The target was the ribosome hibernation promoting factor from Planctomycetota, and the binder was a 63-residue minibinder.

Target sequence: MSALENITIVARHLEITEAIKNYALQKAQKIKKFFEWILQIQVTLDIDGDNSHRAEMIVSVSRGPAMVAVASNPDMYRSIDLVVDKIEAQLKKHKGKIQTKIVRRKKPSTTETEGLESGAGA

Starting binder sequence: MSDLEELEEIFNAAVKQYMAFMKFSIRVGSEKSKRLAREFFDILAEMLELIEEMEEEEEEEEQ

The predicted pose of the binder on its target:
């Protein structure tokens, strides 16, 4: 797992500028901060044809199916905005399901698992 | 396990495999692997649509 945030921005068939990469990263970071049960976000940027930029997004969550969306636009910034909007709609729907379902099972454990501190590297 | 729960588990496993293949395709860089990764993504999107359809069916039955 990346120490930074479990957010991956990659590109297919194009070189992306730092500005576009940072824009996608900032959008993904906002989502992850707002929905704490998100485990991982991957954004893939691609060319979908002449004057068409494709943004794909996958969001893995702690419970339920991953969320998947794609959007295309002549402007890559617009494609990123559109795909994020689609993901946010899915995330809001999922949040409603989590809040109405309490799917927690008590797991009695005979093993006491408290934080053990070790001064030695292992 | 319900059919919906089983499909969700299959889908999430497929997402993990896609992410691994995607990293492979970027590292190797071949055009075929990049095209296959995009096709794999499109299949995942369709599988999610199926999951959503099955969720709607379960909600209607619970009324």

All structures and effects on binding were computed rather than measured, with each verdict resting on how a structure prediction model rated the interface.

Trial 1 introduced I26Y+R38Q+A45F into the starting binder, the first parent. Ile26, in helix 1, had rested against target Arg12. In helix 2, Arg38 had formed salt bridges with target Asp46 and Asp48, and Ala45 had grazed target Val68. The variant was far inferior by the score and could not be placed reliably on the target. Lost charge pairing or crowding by the new rings may have been responsible.

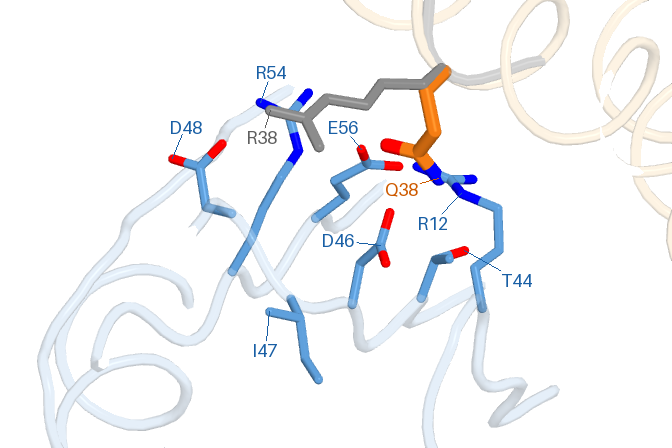
R38Q, overlaid on the parent's pose near target Asp46, Asp48 and Arg54, with the old side chain gray, the new one orange and target residues blue. Here and below, any dashes link polar atoms that lie close in one sampled model; the text follows the consensus of the predictions, so the two can differ.

Trial 2, F11W+F41Y, enlarged two aromatic residues. Phe11 had lain against the target loop at Pro65 and Ala66, and Phe41 across target strand residues Glu56, Ile58, Val68, Ala69 and Val70. By the score, this pair was far inferior. The binder shifted, and although Trp11 kept its loop contacts, Tyr41 reached only Val68 and Val70. The added hydroxyl may have fitted this largely nonpolar patch poorly, though Trp11 could have contributed.

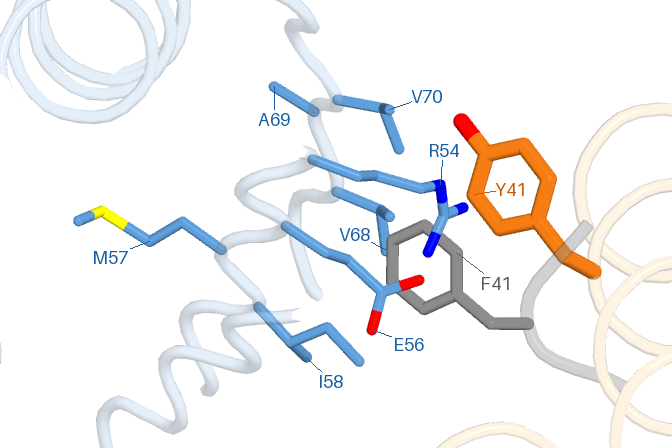
F41Y beside target Glu56, Ile58, Val68 and Val70.

Trial 3 combined N12L+M22T+I26T in helix 1. Asn12 had hydrogen-bonded to the target backbone at Gly64 and Ala66, Met22 had covered target Val10, Gln42 and Thr44, and Ile26 had met target Arg12. The result was far inferior to the parent. All three replacements made only glancing contact: leucine cannot form side-chain hydrogen bonds, and the threonines were probably too short.

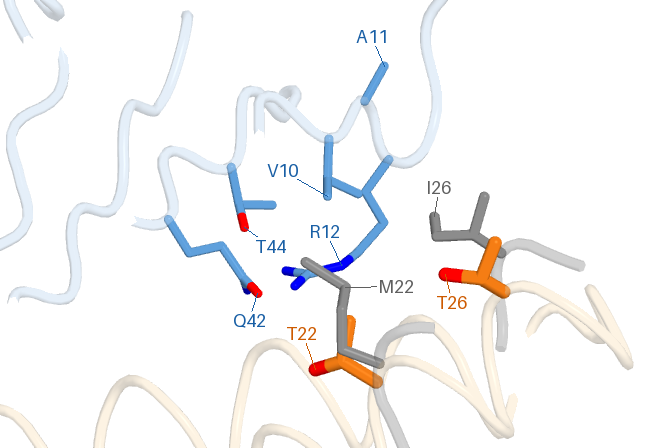
M22T and I26T near target Val10, Arg12, Gln42 and Thr44.

Trial 4 made the single mutation Y18N, where the tyrosine had leaned on target Ile58. The score rated it far inferior. No dependable pose emerged, suggesting that a small amide could not replace the ring's broad packing surface.

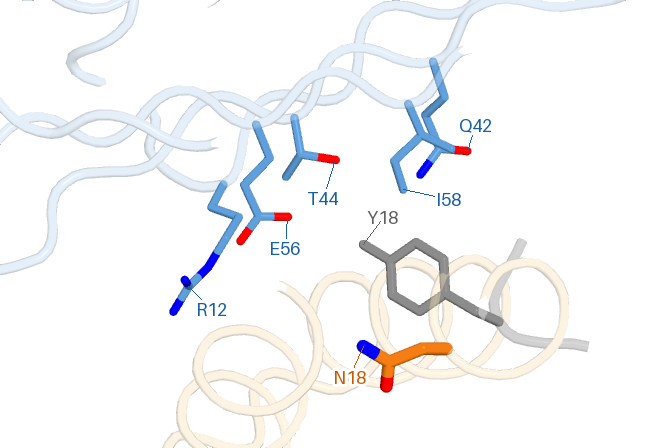
Y18N near target Arg12, Glu56 and Ile58.

In trial 5, M22E replaced the methionine lying over target Val10, Gln42 and Thr44. This variant was far inferior by the score, and its placement was uncertain. Burying a charge against these uncharged residues probably cost more than nearby target Arg12 could repay.

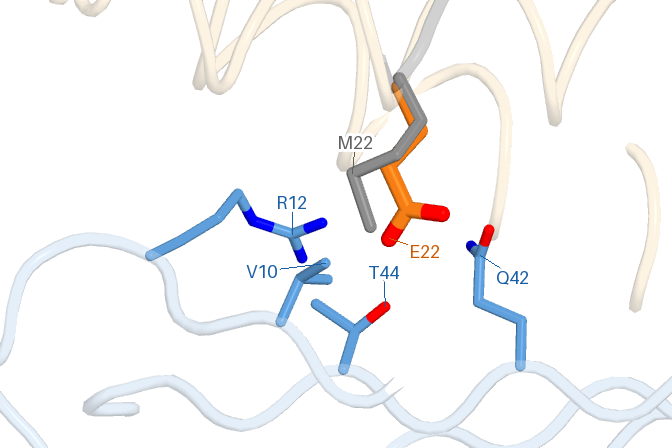
M22E, overlaid on the parent's pose near target Val10, Arg12, Gln42 and Thr44.

Trial 6 brought K34L+A37S+L48N to helix 2. Lys34 had touched target His13, Ala37 had brushed target Arg12, and Leu48 had packed against target Pro65, Met67 and Val68. The combination was superior by the score and became the parent. Leu34 contacted both Arg12 and His13, Ser37 hydrogen-bonded to Arg12, and Asn48 to target Gln90. Binder Tyr18 also gained a hydrogen bond to Arg12. New polar pairings and the removal of a positive charge near that arginine plausibly helped, but no mutation was tested alone.

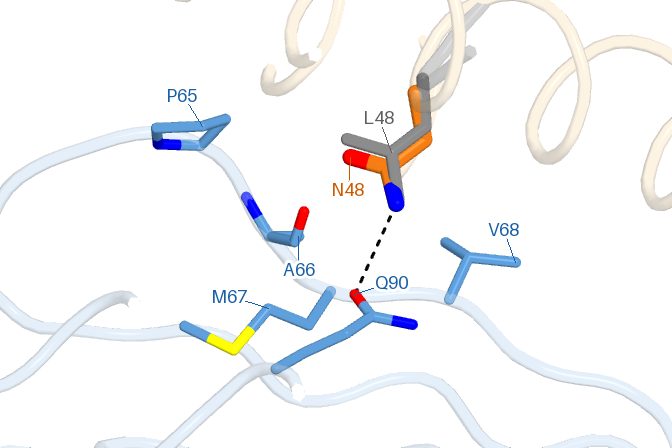
L48N among target Pro65, Met67, Val68 and Gln90.

Trial 7 applied N12H+F41R+E52L. Asn12 had bonded to the target's loop backbone, Phe41 had covered the patch around target Ile58 and Val68, and Glu52 had skimmed target Gln90. The score placed the variant far below its parent. It had no reliable pose, perhaps because arginine brought a charge onto a largely nonpolar surface.

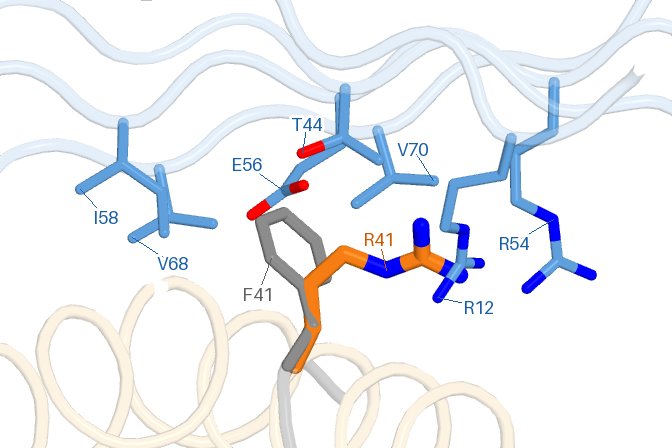
F41R near target Glu56, Ile58, Val68 and Val70.

Trial 8 was L34I+S37A+E52F. Leu34 had contacted target Arg12 and His13, Ser37 had bonded to Arg12, and Glu52 had lain at the edge of target Gln90. This design was inferior by the score. Ile34 lost His13, Ala37 lacked the hydrogen bond, and binder Tyr18 also let go of Arg12. Phe52 reached target Lys93, which apparently did not compensate for the looser hold around Arg12.

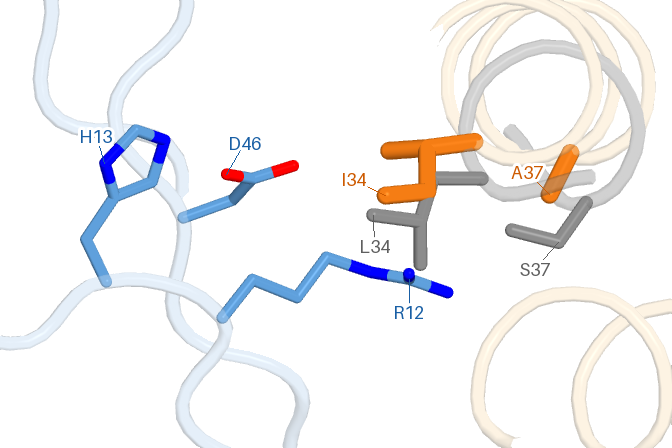
L34I and S37A beside target Arg12 and His13.

Trial 9 tested N12S+F41R+A45Y. Asn12 had held the backbone of target Gly64 and Ala66, Phe41 had spanned the strand patch, and Ala45 had just reached target Val68. A far inferior score followed, with no trustworthy pose. The variant shared Arg41 with trial 7 and a ring at position 45 with trial 1, so either could have been at fault, as could the shorter Ser12.

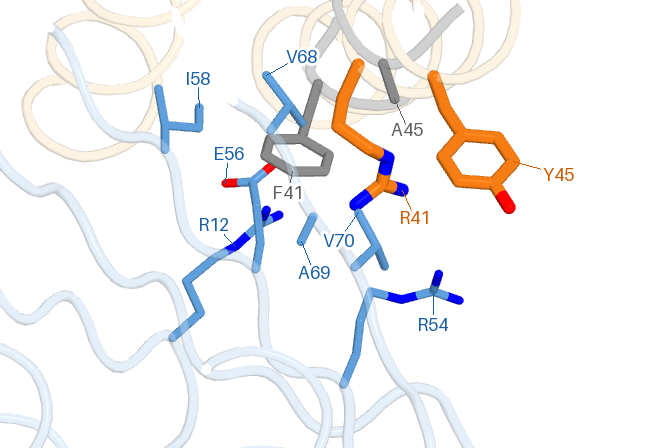
F41R and A45Y near target Glu56, Ile58, Val68 and Val70.

Trial 10, M19I+A45V, introduced two branched side chains. Met19 had packed against target Gln40 and Gln42, while Ala45 had made slight contact with target Val68. The pair proved superior by the score and was carried forward. Val45 packed against Val68, whereas Ile19 only grazed target Gln42 and Ile58. Binder Phe11 and Val15 gained contacts with Val68 and Ile58, respectively, suggesting a snugger nonpolar fit from the two mutations together.

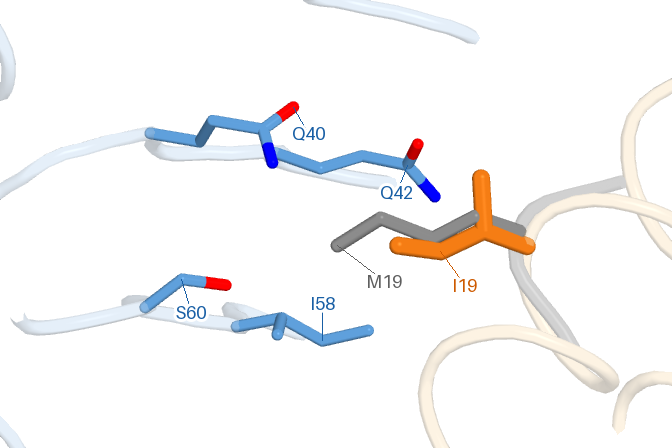
M19I near target Gln40, Gln42 and Ile58.

Trial 11 made F41S+D42N+E62A. Phe41 had covered target Glu56, Ile58, Val68 and Ala69, Asp42 had formed a salt bridge with target Arg54, and Glu62 had no lasting contact. By the score, the variant was far inferior. Ser41 hydrogen-bonded to Arg54 and Glu56, and Asn42 to Arg54, but these bonds apparently could not replace the ring's packing and the charge pair.

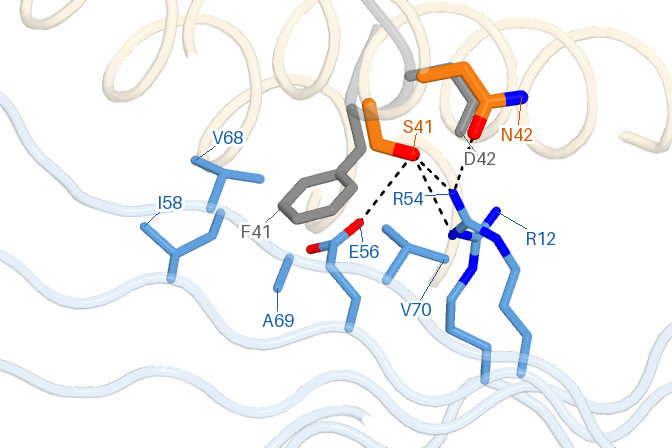
F41S and D42N near target Arg54, Glu56, Ile58 and Val68.

Trial 12 introduced M22N, where the methionine now lay against target Arg12 and Thr44. The mutation was superior by the score and joined the parent. Asn22 hydrogen-bonded to both residues, while binder Ile19 settled onto target Ile58 and Phe41 regained target Val70, although Ser37 lost its bond to Arg12. A neutral amide seemed to supply suitable geometry without glutamate's charge, though threonine and glutamate had been tried in an earlier parent.

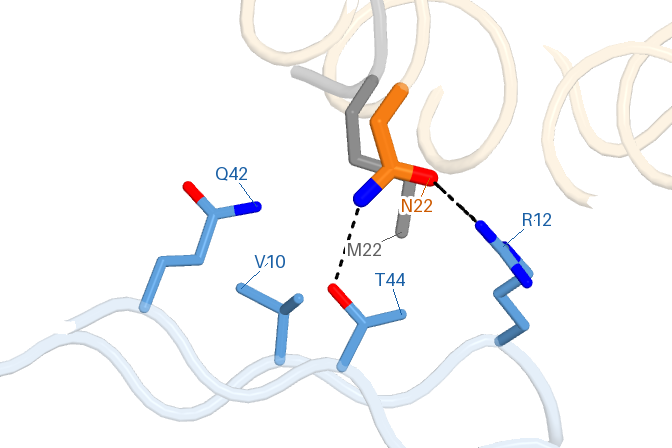
M22N near target Val10, Arg12, Gln42 and Thr44.

Trial 13 combined F41V+I51K+E62N. Phe41 had spanned the strand patch, Ile51 had brushed target Pro65, and Glu62 had no steady partner. The score judged this design inferior. Lys51 packed against Pro65, but Val41 kept only target Glu56 and Val70, and binder Val15 and Ile19 lost target Ile58. Valine was probably too small to fill the ring's place.

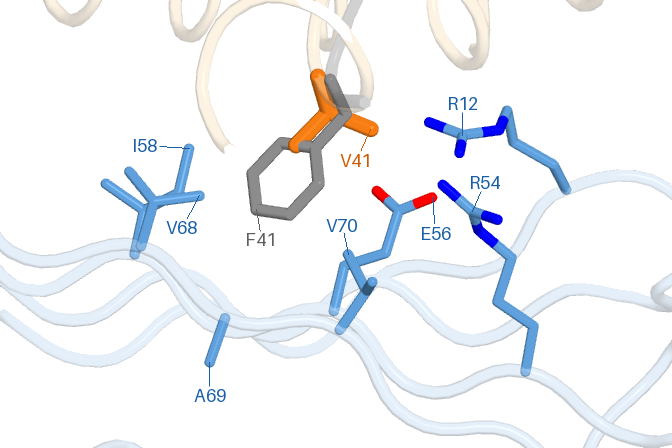
F41V near target Glu56, Ile58, Val68 and Val70.

In trial 14, R38Y+F41K+L44Y altered the middle of helix 2. Arg38 had paired with target Asp46 and Asp48, Phe41 had occupied its patch, and Leu44 had grazed target Val68. The outcome was far inferior by the score. Tyr38 hydrogen-bonded to Asp46, Lys41 formed a salt bridge with target Glu56, and Tyr44 contacted Glu56, Ile58 and Val68. Losing the arginine's salt bridges and placing lysine beside the positive target Arg54 may have outweighed these gains.

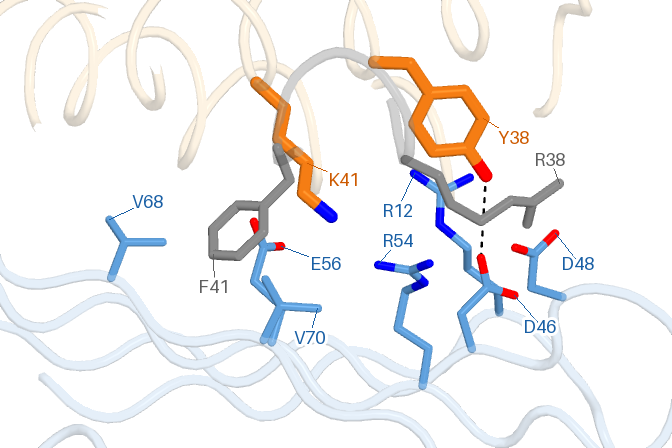
F41K and R38Y near target Asp46, Asp48, Arg54 and Glu56.

Trial 15, E8K, reversed the charge of a helix 1 residue that had rested on target Pro65. The score was essentially unchanged, and the parent was retained. Lys8 made the same contact, which presumably depended on the side chain's carbon atoms more than its charge.

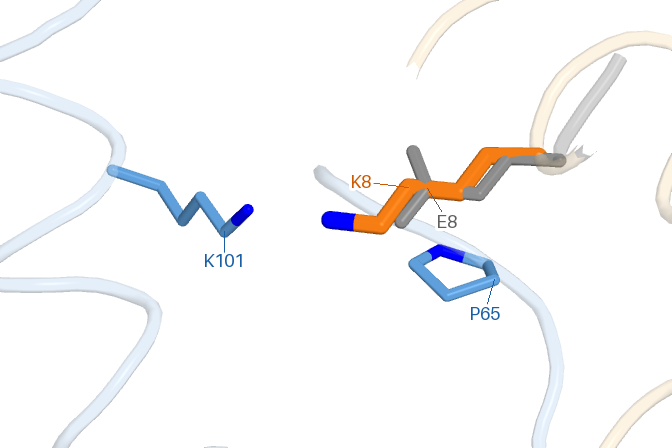
E8K near target Pro65 and Lys101.

Trial 16 made A14S at a helix 1 position with no steady target contact. Variant and parent were comparable by the score, so the parent stayed. Ser14 likewise found no partner. Elsewhere, binder Glu59 gained a salt bridge with target Lys97, and Arg38 lost one with target Asp46.

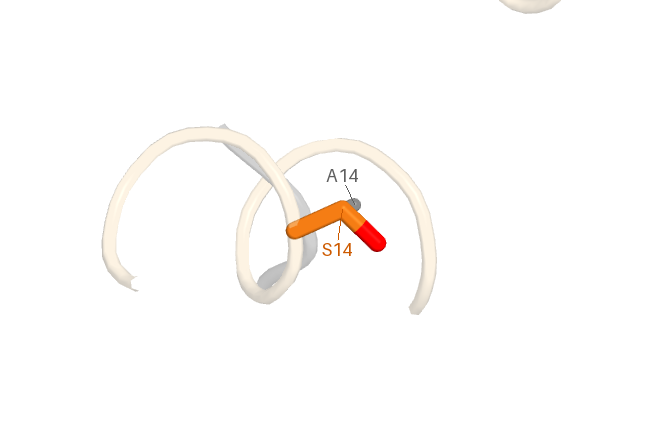
A14S, with no target residue close enough to be drawn.

Trial 17 joined E8K+A14S+E52Q. Glu8 had touched target Pro65, Ala14 had no regular partner, and Glu52 had skimmed target Gln90. The variant was neither superior nor inferior by the score and was set aside. Lys8 kept Pro65, Ser14 remained free, and Gln52 only brushed target Gln90 and Lys93, consistent with peripheral roles for all three.

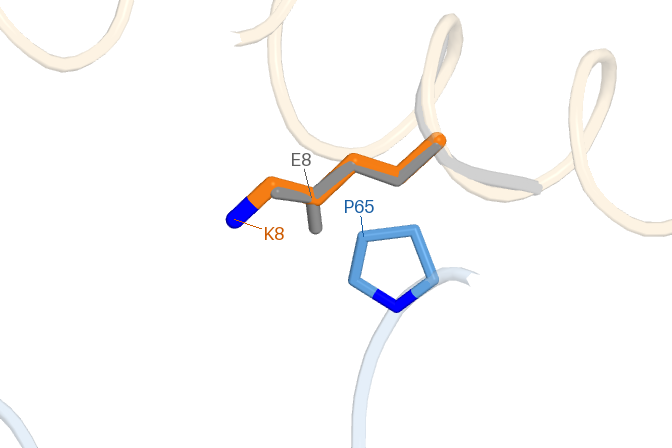
E8K beside target Pro65, with the old binder overlaid on the new pose.

Trial 18 applied N12Q+Y18F+E59I. Asn12 had bonded to the backbone of target Ala66, Tyr18 had packed on target Ile58 and bonded to target Arg12 and Glu56, and Glu59 had grazed target Lys97. The score was about level with that of the parent, which was kept. Gln12 preserved the backbone bond, Phe18 retained Ile58, and Ile59 made no steady contact. Together with Y18N, this suggested that the ring mattered more than its hydroxyl, although a restored bond from binder Ser37 to Arg12 may have compensated.

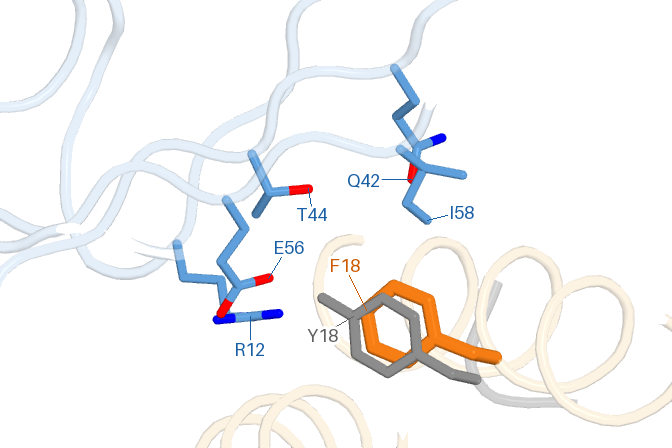
Y18F near target Arg12, Glu56 and Ile58.

Trial 19 tested I26H+F41K+E59W. Ile26 had packed against target Val10 and Arg12, Phe41 had covered the strand patch, and Glu59 had lightly touched target Lys97. The design was far inferior by the score. His26 kept only Val10, and Trp59 found no partner. Lys41 retained much of the patch and formed a salt bridge with target Glu56, but a partly buried charge was probably a poor substitute for the ring.

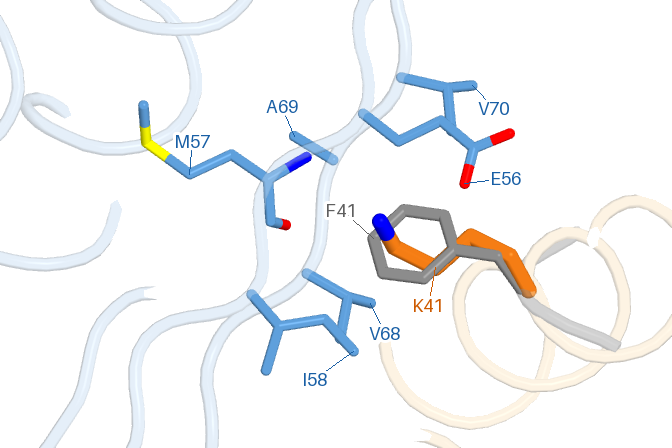
F41K near target Glu56, Ile58, Val68 and Val70, with the old binder overlaid on the new pose.

The best design was that of trial 12, carrying M19I+M22N+K34L+A37S+A45V+L48N. It was far superior to the start by the score, and its interface was predicted with confidence.

Final binder sequence: MSDLEELEEIFNAAVKQYIAFNKFSIRVGSEKSLRLSREFFDILVEMNELIEEMEEEEEEEEQ

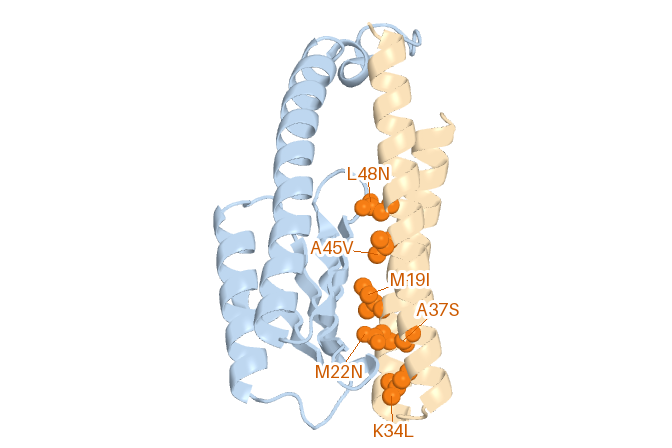
The final complex, with the target pale blue, the binder pale orange and side chains that differ from the start as orange spheres.

The predictions favored a nonpolar center on the target's Ile58, Val68 and Val70, covered by binder Phe41, an aromatic ring at position 18, and the smaller Val15, Ile19 and Val45. Every variant that replaced Phe41 was inferior, although each carried other mutations. At the target's Pro65 and Ala66 loop, the preferred designs kept Phe11 and an amide at position 12.

Around this center, the predictions favored matched polar partners: binder Asn22 for target Arg12 and Thr44, Asn48 for target Gln90, Arg38 for target Asp46 and Asp48, and Asp42 for target Arg54. Binder Ile26 and Leu34 supplied nonpolar packing against Arg12, while positions 8 and 14 tolerated the changes tried. The predictions argued against glutamate at position 22 and loss of the ring at 18 and, less directly, against charged or small residues at 41, bulky rings at 45 and removal of Arg38.